Researcher: The surface this nanobody covers is a mostly helical patch on a tetratricopeptide repeat protein from uncultured Methanobrevibacter sp. Both chains are numbered sequentially.

Target: MTTDNHLNSFAELDCETTENHSKTAEELLNVENLDFDNTRYLAEILFKLKRYDESIKQLKRALSLSHDDELLTLIGITYFKMGEYETAISIDSRNLNFYLEYISAYDRRGS

Starting nanobody: DVQLQASGGGSVQAGGSLRLSCVASQNIFRKYILGWYRQVPGSQRERVALIYSFFDAYAGSVEGRFTISRDNAKNSIYLQMNNLKPEDSAVYYCRASNGRDYWGQGTQVTVSS

In silico complex, binder last:
């Protein structure tokens, strides 16, 4: 447990986590020739900050450093979070049935 | 082939909590989109929660109450279910997917008023 009450601890942790992620993103964005692991970590940080366009840029850069189908899945998921469904399917066709299932359920319920 | 074993179901009163576990026969986290689904008799299975790497998603009806997580060392995913309601009663299944689907056995969750 943190040192604060439940509500304050949760809110402060979220704010501190966001601030720390933003600081980390700024630091990593200024590094030239970031290696694969740190490029992927930067993409994660940007995703958590909901900076999806920037996250995709870093995921694509990581993919150019090392061919990894898991990065295609992450790019597809990130486009999906942005509502770019056709692009997600185009990038990550291996998971076509997943995207179609999700879209169908979402359209049917509105959720 | 991937084999999935789900457990942790049971009966609880409304407002209670349960934690479901799903253990995989091999390391699944890099290749598979993982999730929890549930089914009430006579209905199709519905998606409850998904996880892949740093991504997760929830059905609207469970958001804020349920949390999916994973433990790579144990080849496991979990579903922490808090503030359970009678409408959460269902058989819960775990799934691993990468173009092919692997399903665990169901585990029954029953929530009483």
């Amino acid at each position: 447990m943190t040192t604060d009450n439940h509500l304050n601890s949760f809110a402060e942790l979220d704010c501190e986590t966001t601030e720390n992620h933003s600081k980390t993103a700024e630091e990593l964005l200024n590094v030239e020739n970031l290696d694969f692991d740190n490029t992927r970590y930067l993409a994660e940080i940007l995703f958590k900050l909901k900076r999806y366009d920037e996250s995709i840029k870093q995921l694509k850069r990581a993919l150019s450093l090392s061919h990894d189908d898991e990065l295609l899945t992450l790019i597809g998921i990130t486009y999906f979070k942005m509502g770019e469904y056709e692009t997600a399917i185009s990038i990550d066709s291996r998971n076509l049935n997943f995207y179609l299932e999700y879209i169908s359920a979402y359209d049917r319920r509105g959720s | 082939d991937v084999q999935l074993q789900a457990s942790g179901g049971g009966s609880v009163q409304a407002g209670g909590s349960l934690r479901l576990s799903c253990v995989a026969s091999q390391n699944i986290f890099r290749k598979y989109i993982l999730g929890w689904y549930r089914q009430v008799p006579g209905s199709q299975r519905e998606r409850v929660a998904l996880i892949y790497s740093f991504f997760d998603a929830y059905a609207g009806s469970v958001e804020g109450r349920f949390t999916i997580s994973r433990d790579n060392a144990k080849n496991s995913i979990y579903l922490q279910m808090n503030n359970l309601k009678p409408e959460d009663s269902a058989v819960y299944y775990c799934r691993a997917s990468n173009g092919r689907d692997y399903w665990g056995q169901g585990t029954q969750v029953t929530v009483s008023s």

Modeller: The patch mixes greasy side chains, such as F47, L74, I77 and F98, with charged ones, such as D68, E70, K81 and E101. All structures and outcomes here are computed, not measured. Each mutant is compared with the incumbent, the best design so far, and swaps always name binder residues.

Researcher: Does S97→E in CDR3 bring about stronger predicted binding than the starting design?

Modeller: No, predicted binding weakens sharply. S97 only grazes the target's N95, and the mutant cannot be placed reliably, so the contacts offer no explanation.

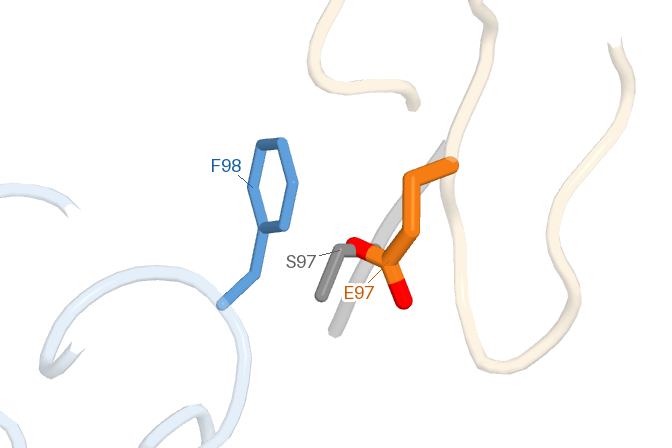
S97→E near the target's F98, with the old side chain gray, the new one orange and target residues blue. These views use one predicted model apiece and draw its polar contacts as dashes; the text goes by what most predictions agree on, which may be fewer bonds.

Researcher: Does F29→Y in CDR1 give better predicted affinity?

Modeller: No, poorer predicted affinity. F29 has no steady partner on the target, and the mutant's position is uncertain, so the added hydroxyl's cost is unexplained.

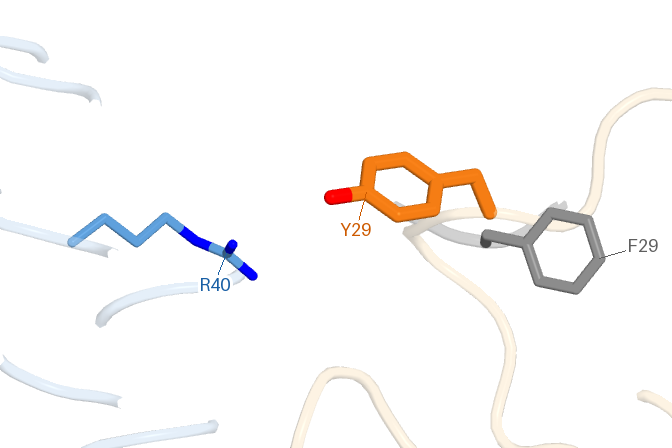
F29→Y with the target's R40.

Researcher: Does the I33→G mutant, also in CDR1, retain less affinity?

Modeller: Yes, it is predicted to retain less. I33 rests against the target's T73, N95 and F98. With glycine the binder sits differently, and position 33 merely brushes the target's R40 and E70. Isoleucine's bulk probably helps seat it.

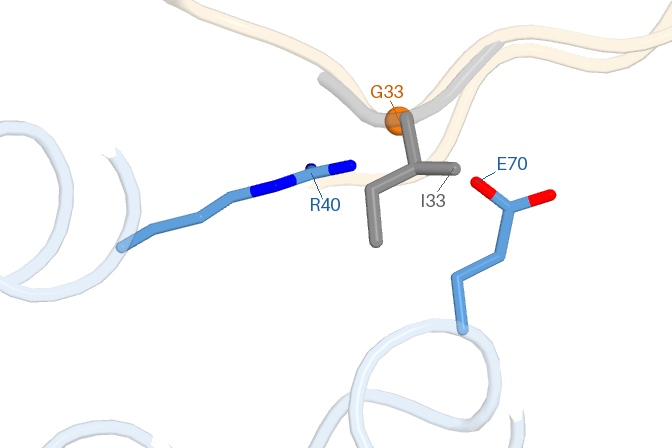
I33→G with the target's R40 and E70, the old binder overlaid on the new pose.

Researcher: How does F55→M in CDR2 affect the binder?

Modeller: It probably underperforms the incumbent. F55 lies against the target's F47, I77 and K81, while the mutant has no dependable pose. A flexible methionine may fill that space less well than a rigid ring.

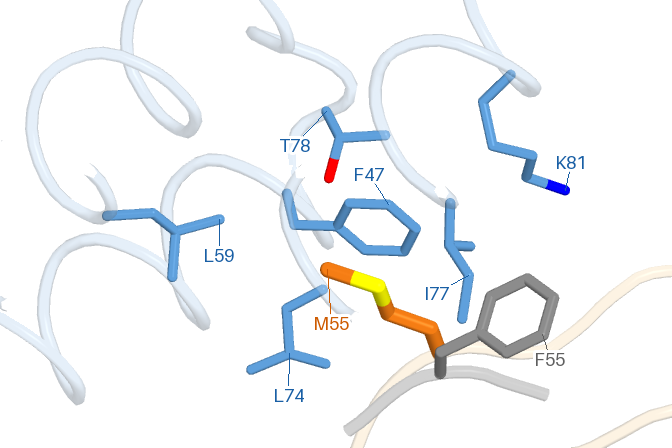
F55→M with the target's F47, I77 and K81.

Researcher: Does F54→H + F55→D strengthen predicted binding?

Modeller: No, predicted binding drops steeply, and no clear placement emerges. These CDR2 rings together cover the target's E44, F47, L74, I77 and K81. Polar replacements plausibly suit that largely greasy stretch badly, though their effects cannot be separated.

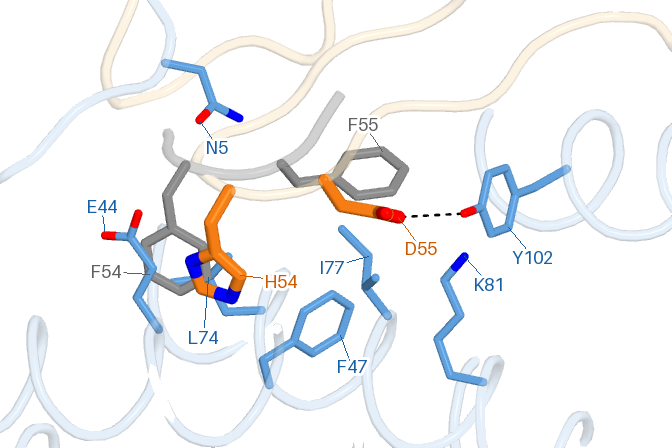
F54→H + F55→D with the target's E44, F47, L74, I77 and K81.

Researcher: Does I33→G + S97→L improve affinity?

Modeller: No, predicted affinity is much poorer. I33's contacts with the target's T73, N95 and F98 are given up, and the docking is uncertain. Glycine already hurts alone, and leucine does not rescue it.

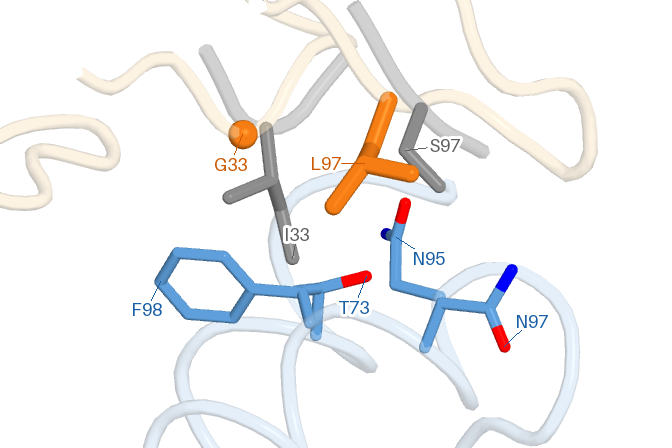
I33→G + S97→L with the target's T73, N95 and F98.

Researcher: Does the F29→Y + A57→D mutant retain less affinity?

Modeller: No, it is predicted to hold more, and it becomes the incumbent with both swaps. Neither old residue steadily touches the target, nor does Y29, but D57 in CDR2 hydrogen-bonds to the target's Y102. Since F29→Y alone loses ground, the aspartate likely supplies the gain.

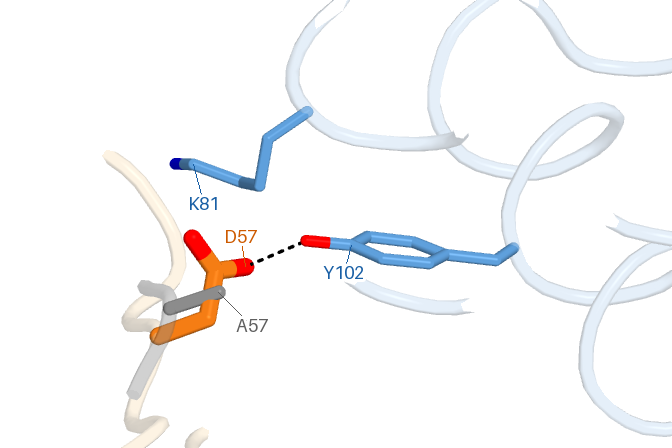
A57→D with the target's K81 and Y102.

Researcher: How does R30→W in CDR1 compare with this incumbent?

Modeller: It probably underperforms. R30 forms salt bridges with the target's D68 and E70. Tryptophan still leans on E70 but has no charge to offer, which is the likely cost.

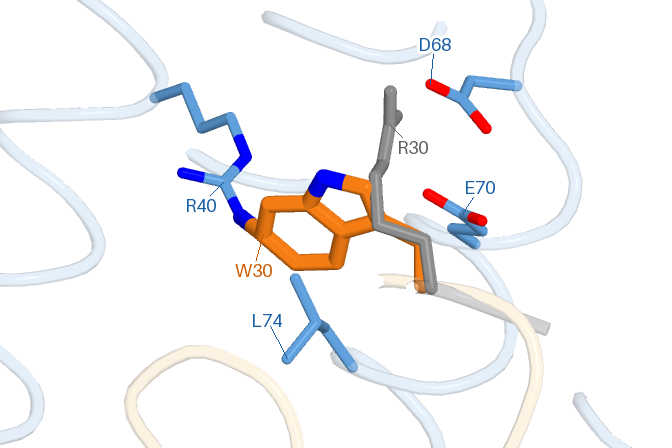
R30→W with the target's D68 and E70.

Researcher: Does D57→F bring about stronger binding?

Modeller: No, modelled binding weakens. The hydrogen bond to the target's Y102 gives way to a glancing touch. A ring that lacks a polar group apparently cannot replace it.

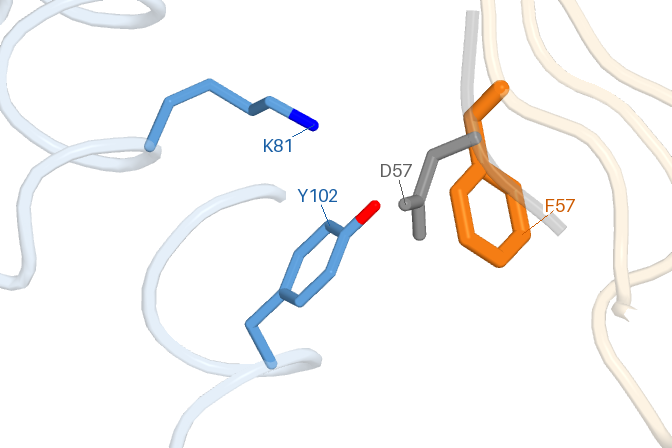
D57→F with the target's K81 and Y102.

Researcher: Does D57→G give better affinity?

Modeller: No, far poorer predicted affinity, with no trustworthy pose. Glycine removes the side chain that bonds to the target's Y102 and may also loosen CDR2.

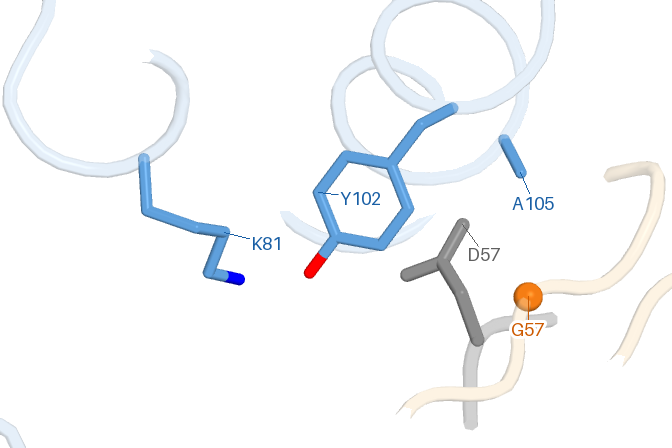
D57→G with the target's K81 and Y102.

Researcher: Does the I33→V + Y52→L mutant retain less affinity?

Modeller: Yes, much less in the prediction. V33 keeps the target's F98 but loses T73 and N95. In CDR2, L52 keeps the target's T73, L74 and I77 but loses E70. Both smaller side chains cover less surface, and either could be responsible.

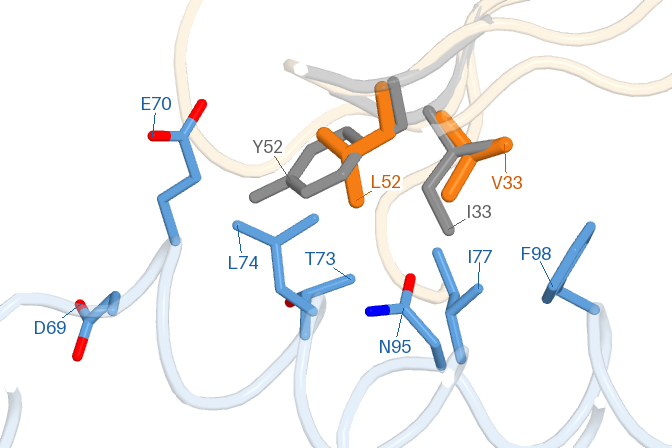
I33→V + Y52→L with the target's E70, T73, L74, I77, N95 and F98.

Researcher: How does I33→K + D57→E fare?

Modeller: It probably underperforms the incumbent. K33 hydrogen-bonds to the target's N95 and still meets F98, but loses T73. E57 keeps the bond to the target's Y102 and adds a salt bridge with K81. Lysine may dislike its partly greasy surroundings, but neither swap is isolated.

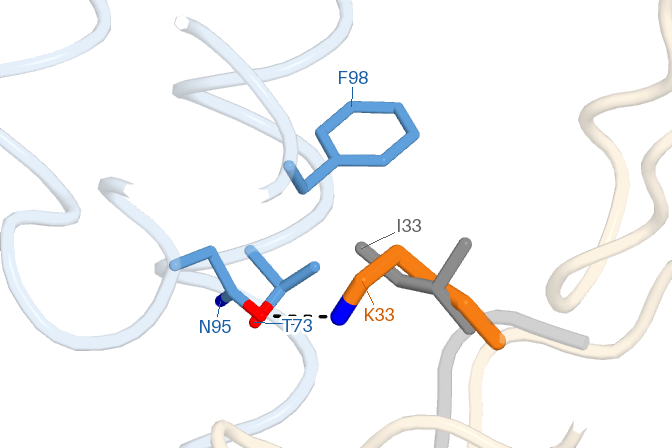
I33→K with the target's T73, N95 and F98.

Researcher: Does F55→M + D57→S bring about stronger binding?

Modeller: No, predicted binding weakens greatly. M55 keeps the target's F47 and I77 and adds L74, while S57 bonds to the target's K81 instead of Y102. Elsewhere, the binder's R30 loses its bridge to D68, and its S53 leaves L74. The pair seems to disturb the wider fit.

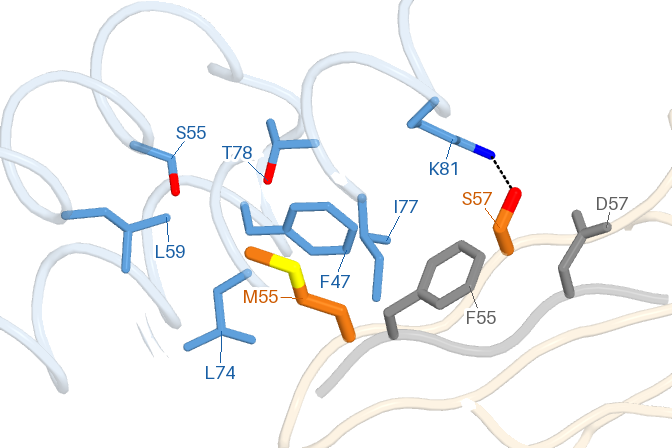
F55→M + D57→S with the target's F47, L74, I77 and K81.

Researcher: Does Y52→E give better affinity?

Modeller: No, much poorer predicted affinity, and the binder's placement is unclear. Y52 spans the target's E70, T73, L74 and I77. Glutamate would put a negative charge beside an acid and against greasy side chains, a likely mismatch.

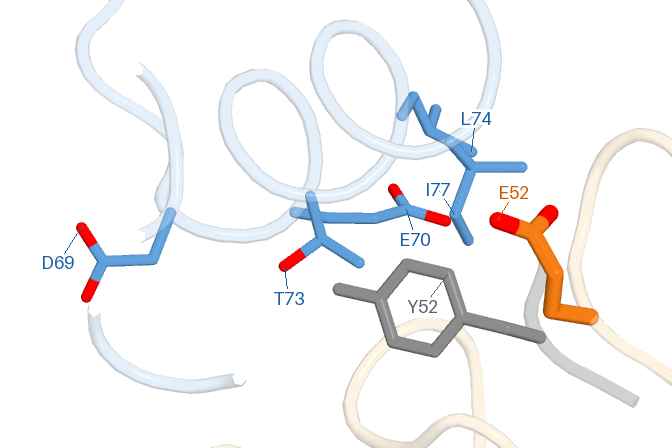
Y52→E with the target's E70, T73, L74 and I77.

Researcher: Does the L50→Y mutant, in CDR2, retain less affinity?

Modeller: Yes, it is expected to retain less. L50 nestles against the target's F98 and Y102, whereas tyrosine keeps only F98. The binder shifts, perhaps to accommodate the ring, and a new hydrogen bond from its Y37 to the target's E101 does not compensate.

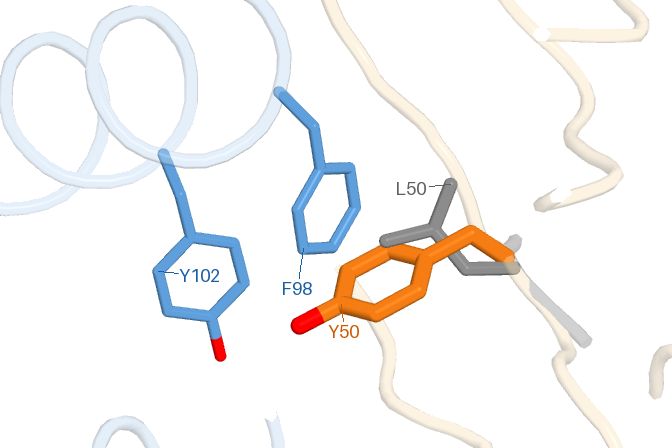
L50→Y with the target's F98 and Y102.

Researcher: How does S97→E affect the incumbent carrying Y29 and D57?

Modeller: It probably outperforms it, and becomes the new incumbent. Where serine skims the target's N95, glutamate lies against F98, despite the like charge of the target's E101 nearby. This swap does badly in the starting design, so the added contact may pay only once D57 helps settle the binder.

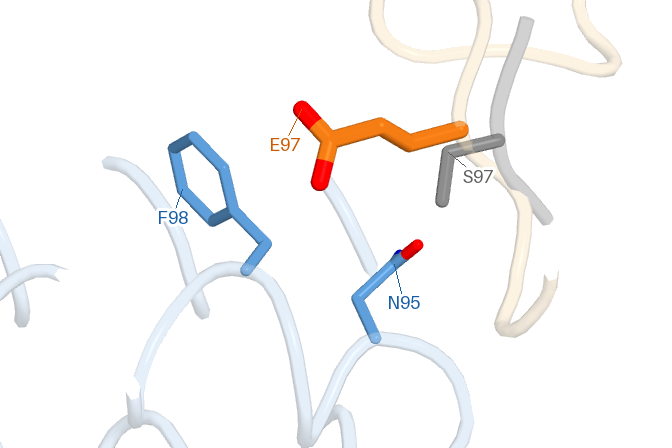
S97→E with the target's N95 and F98.

Researcher: Does F54→N bring about stronger binding?

Modeller: No, computed binding weakens. F54 contacts the target's E44, F47, L59 and L74. Asparagine hydrogen-bonds to E44, and a backbone bond to the target's K48 appears, but the greasy partners are lost. The binder's R30 also loses D68 and approaches the target's positive R40. The new bonds, including one from the binder's Q44 to the target's R108, apparently cannot replace the ring.

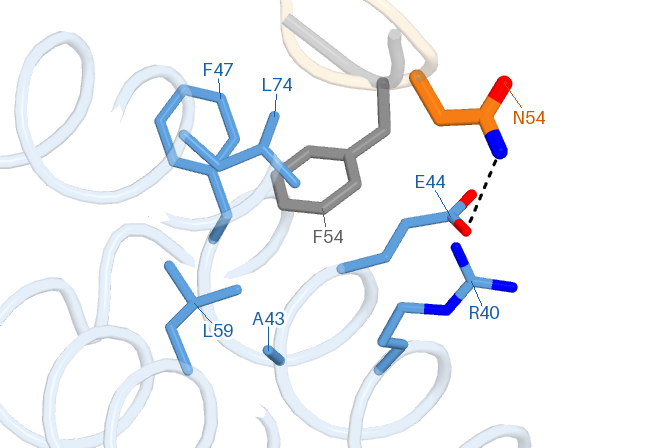
F54→N with the target's E44, F47, L59 and L74.

Researcher: Which design comes out best overall?

Modeller: The one carrying F29→Y + A57→D + S97→E. It is predicted to bind far better than the start, with moderate confidence in its interface. Here D57 forms a salt bridge with the target's K81 in place of the bond to Y102.

Best design: DVQLQASGGGSVQAGGSLRLSCVASQNIYRKYILGWYRQVPGSQRERVALIYSFFDDYAGSVEGRFTISRDNAKNSIYLQMNNLKPEDSAVYYCRAENGRDYWGQGTQVTVSS

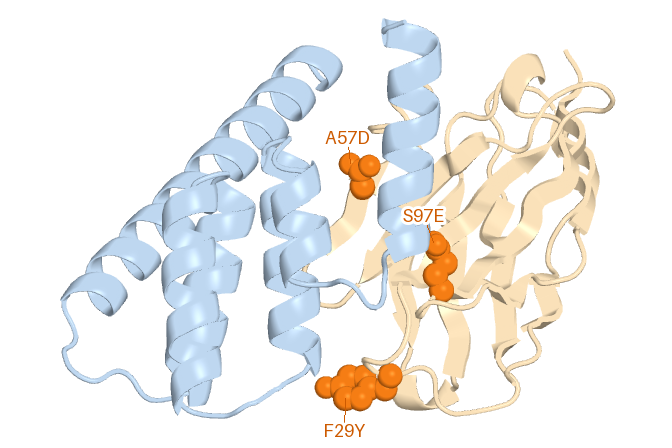
The final complex, with the target pale blue, the binder pale orange and side chains that differ from the start as orange spheres.

Researcher: What does this target want from a binder?

Modeller: The predictions favor aromatic rings at binder positions 52, 54 and 55, covering the target's F47, L74 and I77, with isoleucine at 33 and leucine at 50 against its F98. Around these, they favor arginine at 30 for the target's D68 and E70, and aspartate at 57 for its K81 or Y102. The binder's S53 and R95 also bond to the target's R40 and E101 respectively, though no swap tests them. Glutamate at 97 helps only in the design with Y29 and D57, and Y29 shows no benefit of its own.

The predictions disfavor shrinking the greasy side chains or making them polar, enlarging position 50 to tyrosine, and stripping the charge from 30 or 57. New hydrogen bonds do not appear to repay lost hydrophobic contact.